Substitutions in a minibinder against a methylated-DNA--protein-cysteine methyltransferase

The target is a methylated-DNA--protein-cysteine methyltransferase from Actinomycetes.

Target sequence: MVIAKVETPFGALGIATSARGVVEVNLLGPVLDDDPSAADPEAQAVAELAAQQFREYFAGQRREFALPLDCDVFTQDSFRARALTALRDVPYGQVVTYGELAEMAGSPRAARAAGSACATNPLGILIPCHRVVPASGGAGSFGAYAGGREMKRWLLELEGWPPANL

Starting binder sequence: SLISKIKEIIKKYLKGEIEEPVVVTADDGKKYTVKYDKKRKRIYVYPHVEPDDEDGFDDSYIMIQGVVRKDYAKLVFSDGTVVELDLNN

The two are predicted to dock like this:
């Protein structure tokens, strides 16, 4: 696997890739990636493509990613897999509540499980859990986020969902 | 402390004594779920909310991700704080 590093206003992202695609996106970056494997050229090419697309996204120049994925989270027979799959359909600049995500995943009363799916998301930003917010979002509440509250706010503002009207 | 509870839970995961997520209560009364991903050697700590809570996570909670190795763990808090744990103590 190759570990690519992408600078953000909140520190570096860590992007792990294989020859088949992106394996993991860590919002807390290279601090968590202290056990890298030897790289192969195909994995390195995926890492360079991913790094370029993430730089474009953070610059406000990209709204959708076109990257191959090598992650088994979608193939599991579980609510988590259904929730993360459904979350990929939430468009740039839009949000859903945890309850709405649970309904999209086929279990309308499972908002806590939807939150757990978001908390263990292996492909940060590519599976856009920053677009999931509490229904009671008044007074600027965004809910928790693995990358921290300020990163979540910044991503939502980048995508055109401003917090000032909450 | 929450950190010392997480350390003991990590030791249990490494010994194979538990495999499922564990709920812990921090000193302030907030409840967290601790989950270990053995394949990725990652520990996750995130808010524990009741099953019928439509809002999911309260934004006053912190979140932690960690790398777990045989003799140590490195935890990164959502506020950027880094804590290193010696698992031999």
């Amino acid at each position: 696997m190759v570990i690519a590093k992408v600078e953000t206003p909140f520190g570096a992202l860590g992007i792990a890739t294989s020859a088949r695609g992106v394996v993991e996106v860590n919002l807390l970056g290279p601090v968590l990636d202290d056990d890298p494997s030897a790289a192969d050229p195909e994995a390195q090419a995926v890492a360079e493509l991913a790094a370029q697309q993430f730089r474009e996204y953070f610059a406000g120049q990209r709204r959708e990613f076109a990257l191959p994925l090598d992650c088994d989270v979608f193939t599991q027979d579980s609510f988590r897999a259904r929730a993360l799959t459904a979350l990929r359909d939430v468009p740039y600049g839009q949000v859903v509540t945890y309850g709405e995500l649970a309904e999209m995943a086929g279990s309308p009363r499972a908002a806590r499980a939807a939150g757990s799916a978001c908390a263990t998301n292996p492909l940060g930003i590519l599976i856009p859990c920053h677009r999931v917010v509490p229904a009671s979002g008044g007074a600027g509440s965004f809910g928790a986020y693995a990358g921290g509250r300020e990163m979540k706010r910044w991503l939502l503002e980048l995508e055109g969902w401003p917090p000032a009207n909450l | 402390s929450l950190i010392s509870k997480i350390k003991e839970i990590i030791k249990k995961y490494l010994k194979g004594e538990i495999e499922e997520p564990v709920v812990v209560t921090a000193d302030d009364g907030k409840k967290y779920t601790v989950k270990y991903d053995k394949k990725r050697k990652r520990i996750y700590v995130y808010p524990h909310v009741e099953p019928d809570d439509e809002d999911g996570f309260d934004d006053s909670y912190i979140m932690i991700q960690g790398v777990v190795r045989k003799d140590y763990a490195k935890l990164v808090f959502s506020d950027g704080t880094v804590v290193e744990l010696d698992l031999n103590n």

All structures here are predicted, and each outcome comes from comparing computed interfaces, with nothing measured.

The first variant combines V49P, E50D, P51K and I62Q in the binder, and computed binding goes up sharply. P49 keeps the valine's packing and backbone hydrogen bond with target R112. The backbone of D50 now bonds to that arginine too, while K51 only grazes it and Q62 has no lasting partner. The unchanged binder D52 gains main-chain hydrogen bonds with target A111 and R112, plus a salt bridge to R112. Proline may stiffen the loop in a shape that fits here, though no substitution can be credited alone. This variant becomes the parent.

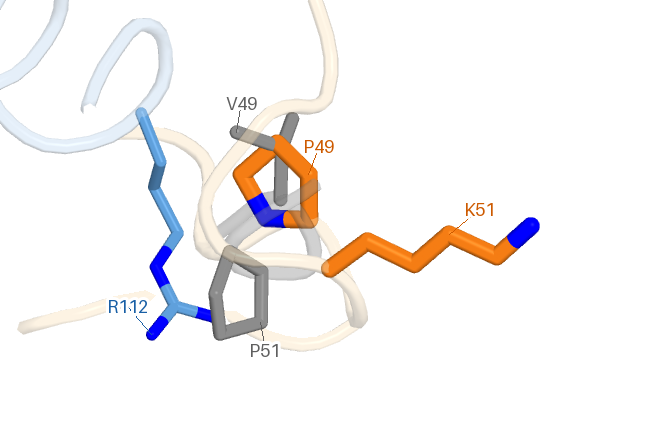
V49P and P51K beside target R112, with old side chains gray, new ones orange and target residues blue. These views use one predicted model apiece and draw its polar contacts as dashes; the description keeps to bonds found in a majority of the models.

With S4E and K35A, the modelled interaction gets stronger. Binder position 4 lies in a helix and makes no steady target contact either way. K35, on the second strand, sits close to target R80, and alanine removes that pairing of positive charges without making a contact of its own. Relief of repulsion is a plausible reason, and binder Q65 also gains a hydrogen bond to target N26. Both substitutions are carried forward.

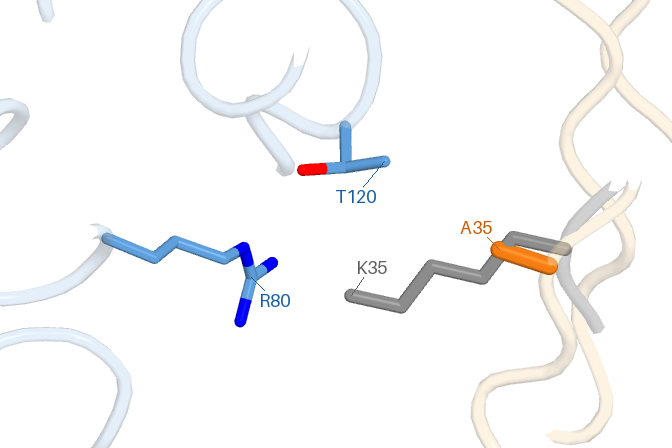
K35A with target R80 and T120.

R42K together with K51Q is expected to reduce affinity greatly. On the binder's third strand, K42 retains the salt bridge to target E24 and adds a hydrogen bond to target N26, while Q51 brushes target R112 as the lysine did. These local contacts do not explain the drop. It may reflect loosening nearby in the loop, where binder H48 loses its hold on target R112 and binder D52 its backbone bond to target A111. The parent stays.

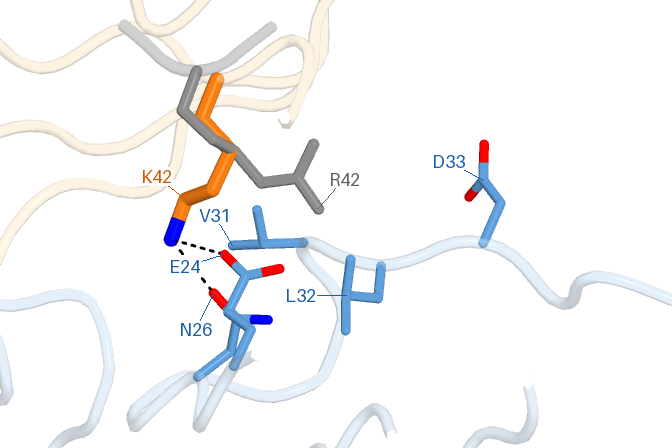
R42K among target E24, N26, V31, L32 and D33.

The next variant carries Y46V, D55S, D58E and D59S, and computed binding falls steeply. Binder Y46 lies across S116, A119 and T120 of a target helix, of which valine reaches only A119. Binder D55 hydrogen-bonds to the backbone of target Y98, G99 and A135, an anchor that serine does not maintain. S59 gives up the salt bridge to target R149, and backbone bonds to target A111 and R112 also disappear. A new contact between binder E58 and target P134 apparently cannot compensate, and none of the four is kept.

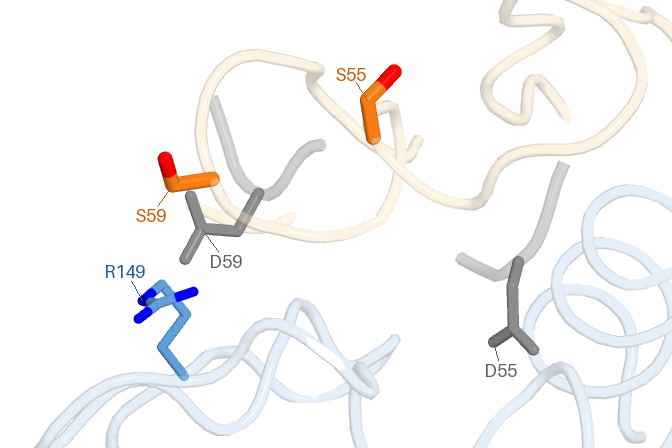
D55S and D59S near target R149, with the old binder laid onto the new pose.

Pairing D52E with D59N is expected to enhance affinity. E52 keeps the main-chain bonds to target A111 and R112, though not the salt bridge. N59 trades its predecessor's salt bridge with target R149 for hydrogen bonds to the backbone of target G143 and A144. An amide can both donate and accept hydrogen bonds, which may suit this loop better than a carboxylate does. Elsewhere, binder R40 picks up a salt bridge to target D35. The pair goes into the new parent.

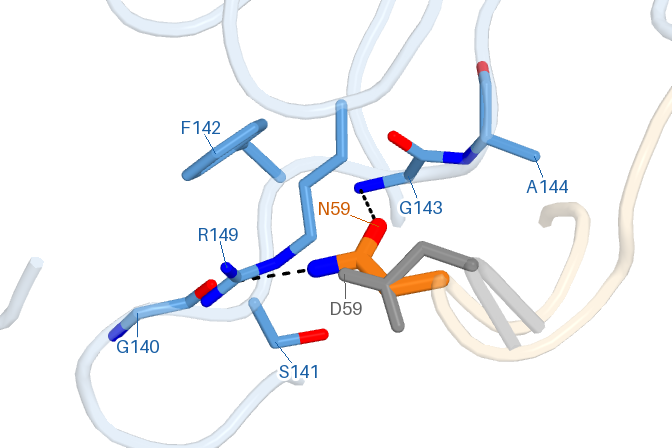
D59N beside the target loop from G140 to A144, and target R149.

Y46N and E52K make the modelled interaction much weaker. Asparagine, like valine before it, touches target A119 but misses S116 and T120, suggesting that the tyrosine ring is needed to span the helix. K52 loses the backbone bonds to target A111 and R112, perhaps because a positive side chain is unwelcome near target R109 and R112. Either substitution could be responsible, and both are dropped.

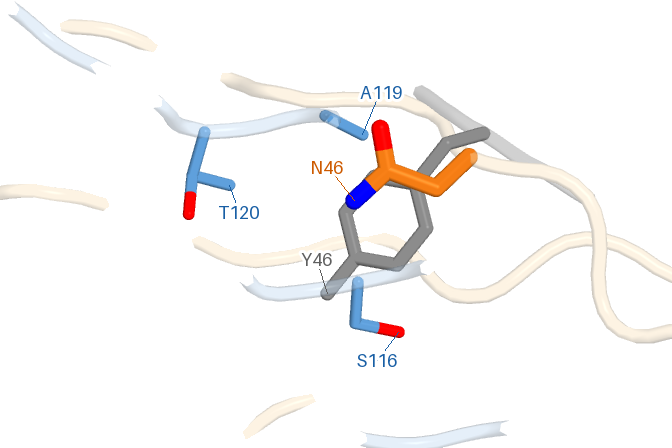
Y46N against target S116, A119 and T120.

When R42E, P49Q, E52T and G56F are made together, computed binding goes far down. In the parent, binder R42 forms salt bridges with target E24 and D35, whereas glutamate sets a like charge beside E24. T52 loses steady contact, the pose shifts, and binder R40 loses its salt bridges too. Q49 preserves the contacts with target R112, and F56 gains packing against target Y98 and A144, so the charge reversal and the released position 52 are the likelier culprits. The parent is unchanged.

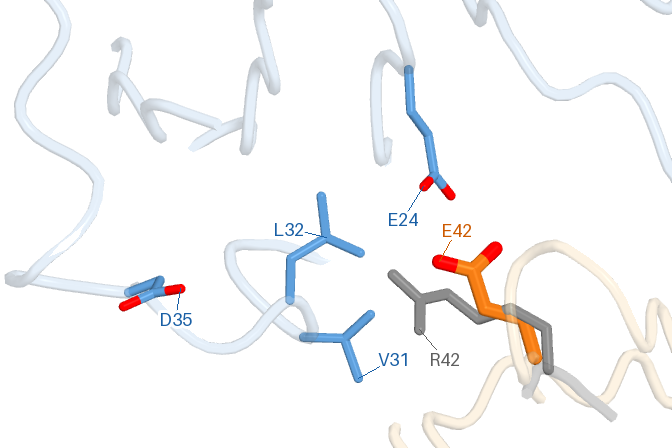
R42E with target E24, V31, L32 and D35.

A large loss of predicted affinity follows from P49A with D58L. A49 still bonds to target R112 through its backbone but lacks the packing that the proline ring supplies. L58, like the aspartate, only skims target A144. Binder E52 also loses its bond to target A111, which would fit a more flexible loop, and binder R40 loses its salt bridges. Neither substitution is retained.

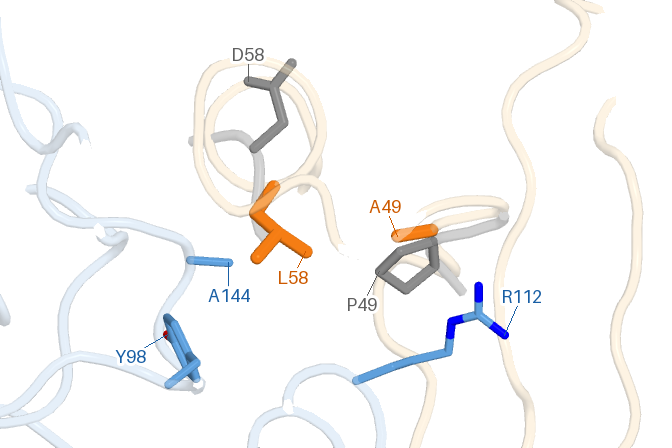
P49A and D58L with target Y98, R112 and A144.

With R69Y and V76F, computed binding goes down. Binder R69 bonds to the backbone of target D34 and pairs with target D35; tyrosine still engages D34 but cannot supply the charge. On the fifth strand, binder V76 nestles against target L28, P30 and V31, while phenylalanine misses L28. The extra bulk seems to buy nothing on this hydrophobic patch, and the parent stands.

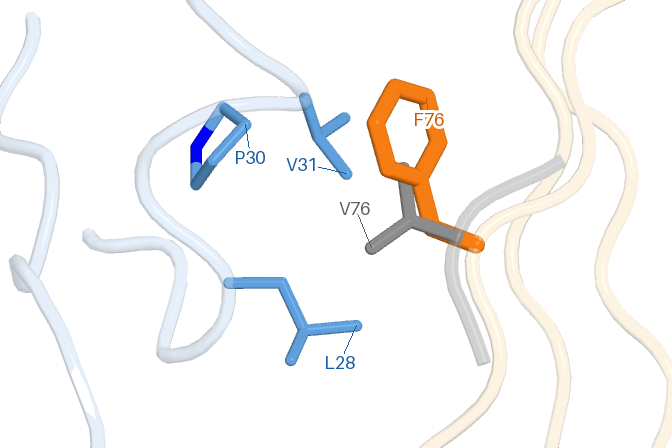
V76F against target L28, P30 and V31.

The combination of Y44E and E52L is expected to reduce affinity severely. The binder can no longer be placed reliably on the target, so there are no new contacts to interpret. In the parent, Y44 rests against target T120, and E52 bonds through its backbone to target A111 and R112. Replacing an aromatic face with a charge, or a polar loop residue with a hydrophobic one, might each unsettle the interface. The variant is set aside.

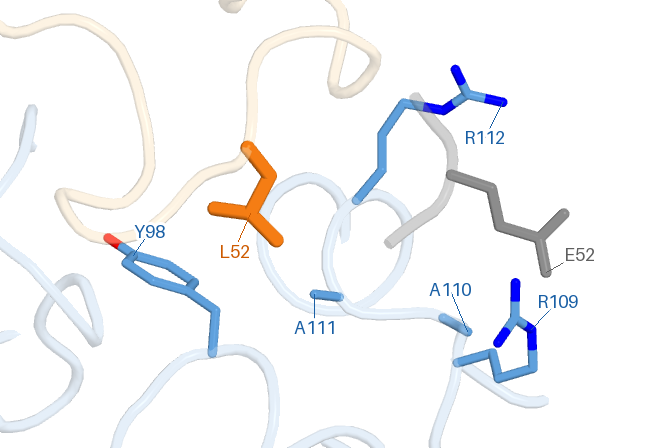
E52L near target Y98 and R109 to R112, with the variant laid onto the parent's pose.

The modelled interaction weakens with P49E and G56M. Like alanine, glutamate at binder position 49 keeps the backbone bond to target R112 and loses the packing, and it forms no salt bridge despite its complementary charge. M56 reaches target Y98, but binder R40 lets go of target E24 and D35. Removing a proline and a glycine may cost the loop its preferred shape. The parent keeps both.

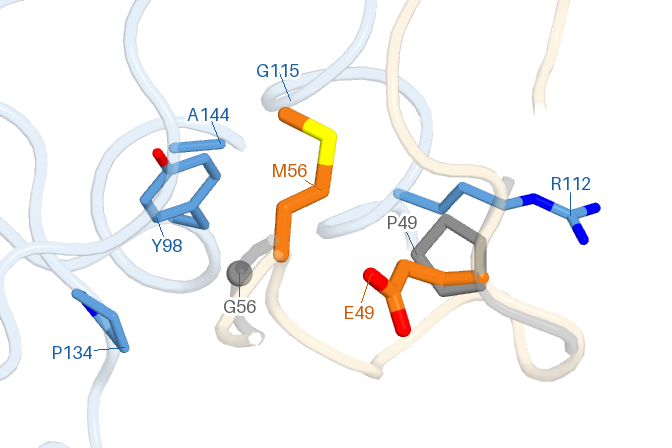
G56M and P49E with target Y98, R112 and P134.

Next come Y44W, G56R, F57Y and M63F, which send computed binding sharply down. W44 and F63 touch the same target residues as their predecessors, and R56 finds no stable partner. Binder F57 lies against target G115 and A144 and shares a main-chain bond with A144, whereas tyrosine keeps only the A144 packing. There may be no room for its hydroxyl, although the other substitutions and the lost salt bridges of binder R40 could matter as much. All four are discarded.

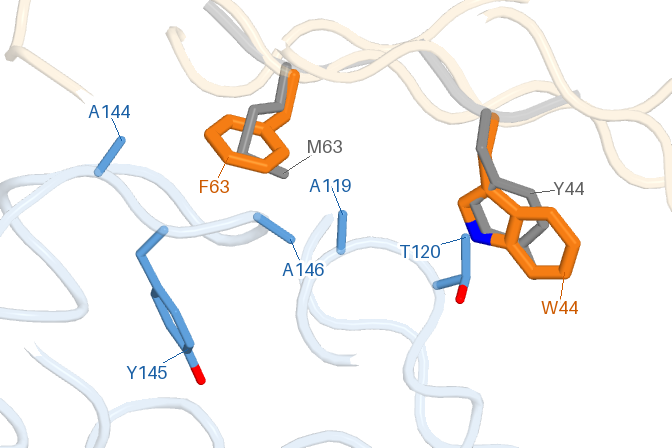
M63F and Y44W with target A119, T120, A144, Y145 and A146.

Y61W with K74I leaves the modelled interaction far weaker. Binder position 61 is peripheral with either ring. K74, however, hydrogen-bonds to the backbone of target P30 and forms a salt bridge with target D34, and isoleucine can do neither. That loss is the most direct explanation, even though binder R69 takes up a bridge to D34. The tryptophan may also disturb its loop, since binder F57 loses packing against target A144. The parent is retained.

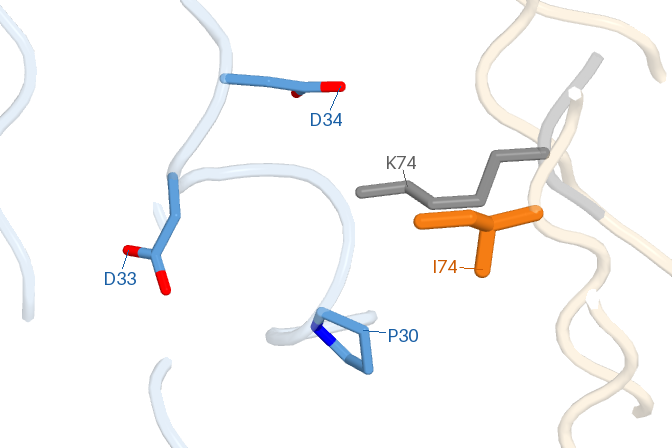
K74I beside target P30, D33 and D34.

Introducing R42Y and Y44M is expected to reduce affinity. M44 maintains the contact with target T120. Y42 hydrogen-bonds to target N26 but forfeits the arginine's salt bridges to target E24 and D35, and binder K39 loses its bridge to target D72. A neutral ring appears to be a poor exchange for arginine on this acidic surface, and the pair is not kept.

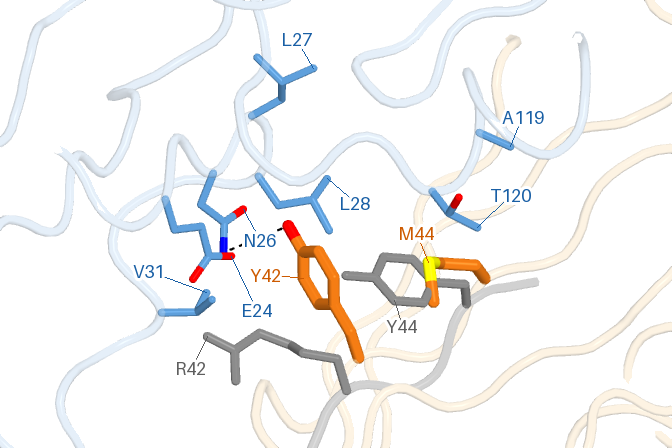
R42Y and Y44M with target E24, N26, V31, A119 and T120.

With R69M and V76R, computed binding drops a long way. M69 has no steady hold on target D34 or D35. R76 brings a long, charged side chain to the hydrophobic patch, touching target L28 but no longer P30 or V31. The binder shifts, and its R40 and R42 both lose target D35, suggesting that these neighbouring contacts depend on one another. The parent stays.

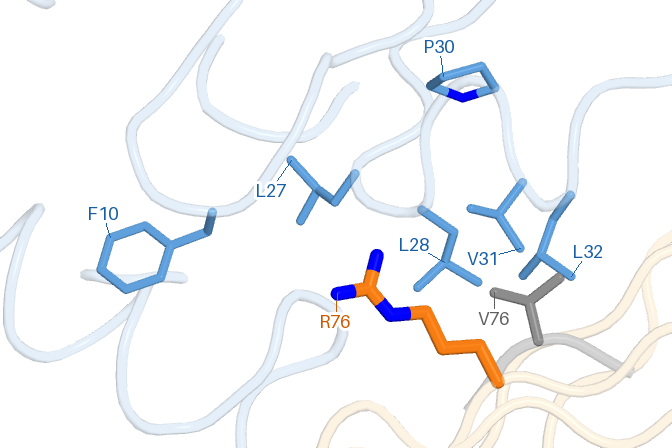
V76R among target L28, P30, V31 and L32.

The best design overall is the parent formed when D52E and D59N join S4E, K35A, V49P, E50D, P51K and I62Q. Its computed binding is far stronger than that of the starting design, and its interface is predicted with confidence.

Final binder sequence: SLIEKIKEIIKKYLKGEIEEPVVVTADDGKKYTVAYDKKRKRIYVYPHPDKEDEDGFDNSYQMIQGVVRKDYAKLVFSDGTVVELDLNN

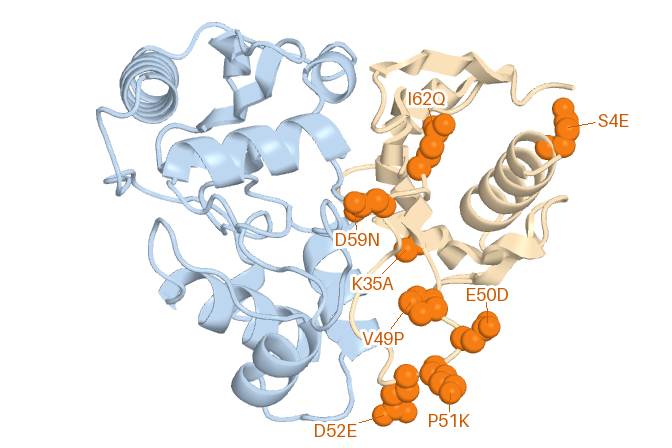
The whole final complex, with the target pale blue, the binder pale orange and side chains that differ from the start as orange spheres.

The predictions favor a binder that meets the target's acidic E24, D34, D35 and D72 with positive side chains, here K39, R40, R42, R69 and K74. At position 42, arginine fares better than the variants carrying lysine, tyrosine or glutamate. Near target R80, a small neutral residue at binder position 35 appears preferable to lysine. In the binder's long loop, they favor P49, D50 and an acidic residue at 52 presenting their backbone around target R112, with D55 and N59 bonding to the target's main chain and glycine retained at 56.

For packing, the predictions favor binder Y44 and Y46 on the helix bearing target T120, binder F57 and M63 around target A144, and a compact valine at binder position 76 against target L28, P30 and V31. Because the substitutions come in groups, each single-position preference is an inference. The changes to avoid appear to be shrinking Y46, removing positive charge opposite the acidic surface, placing lysine at 52 or arginine at 76, and enlarging side chains that already fit.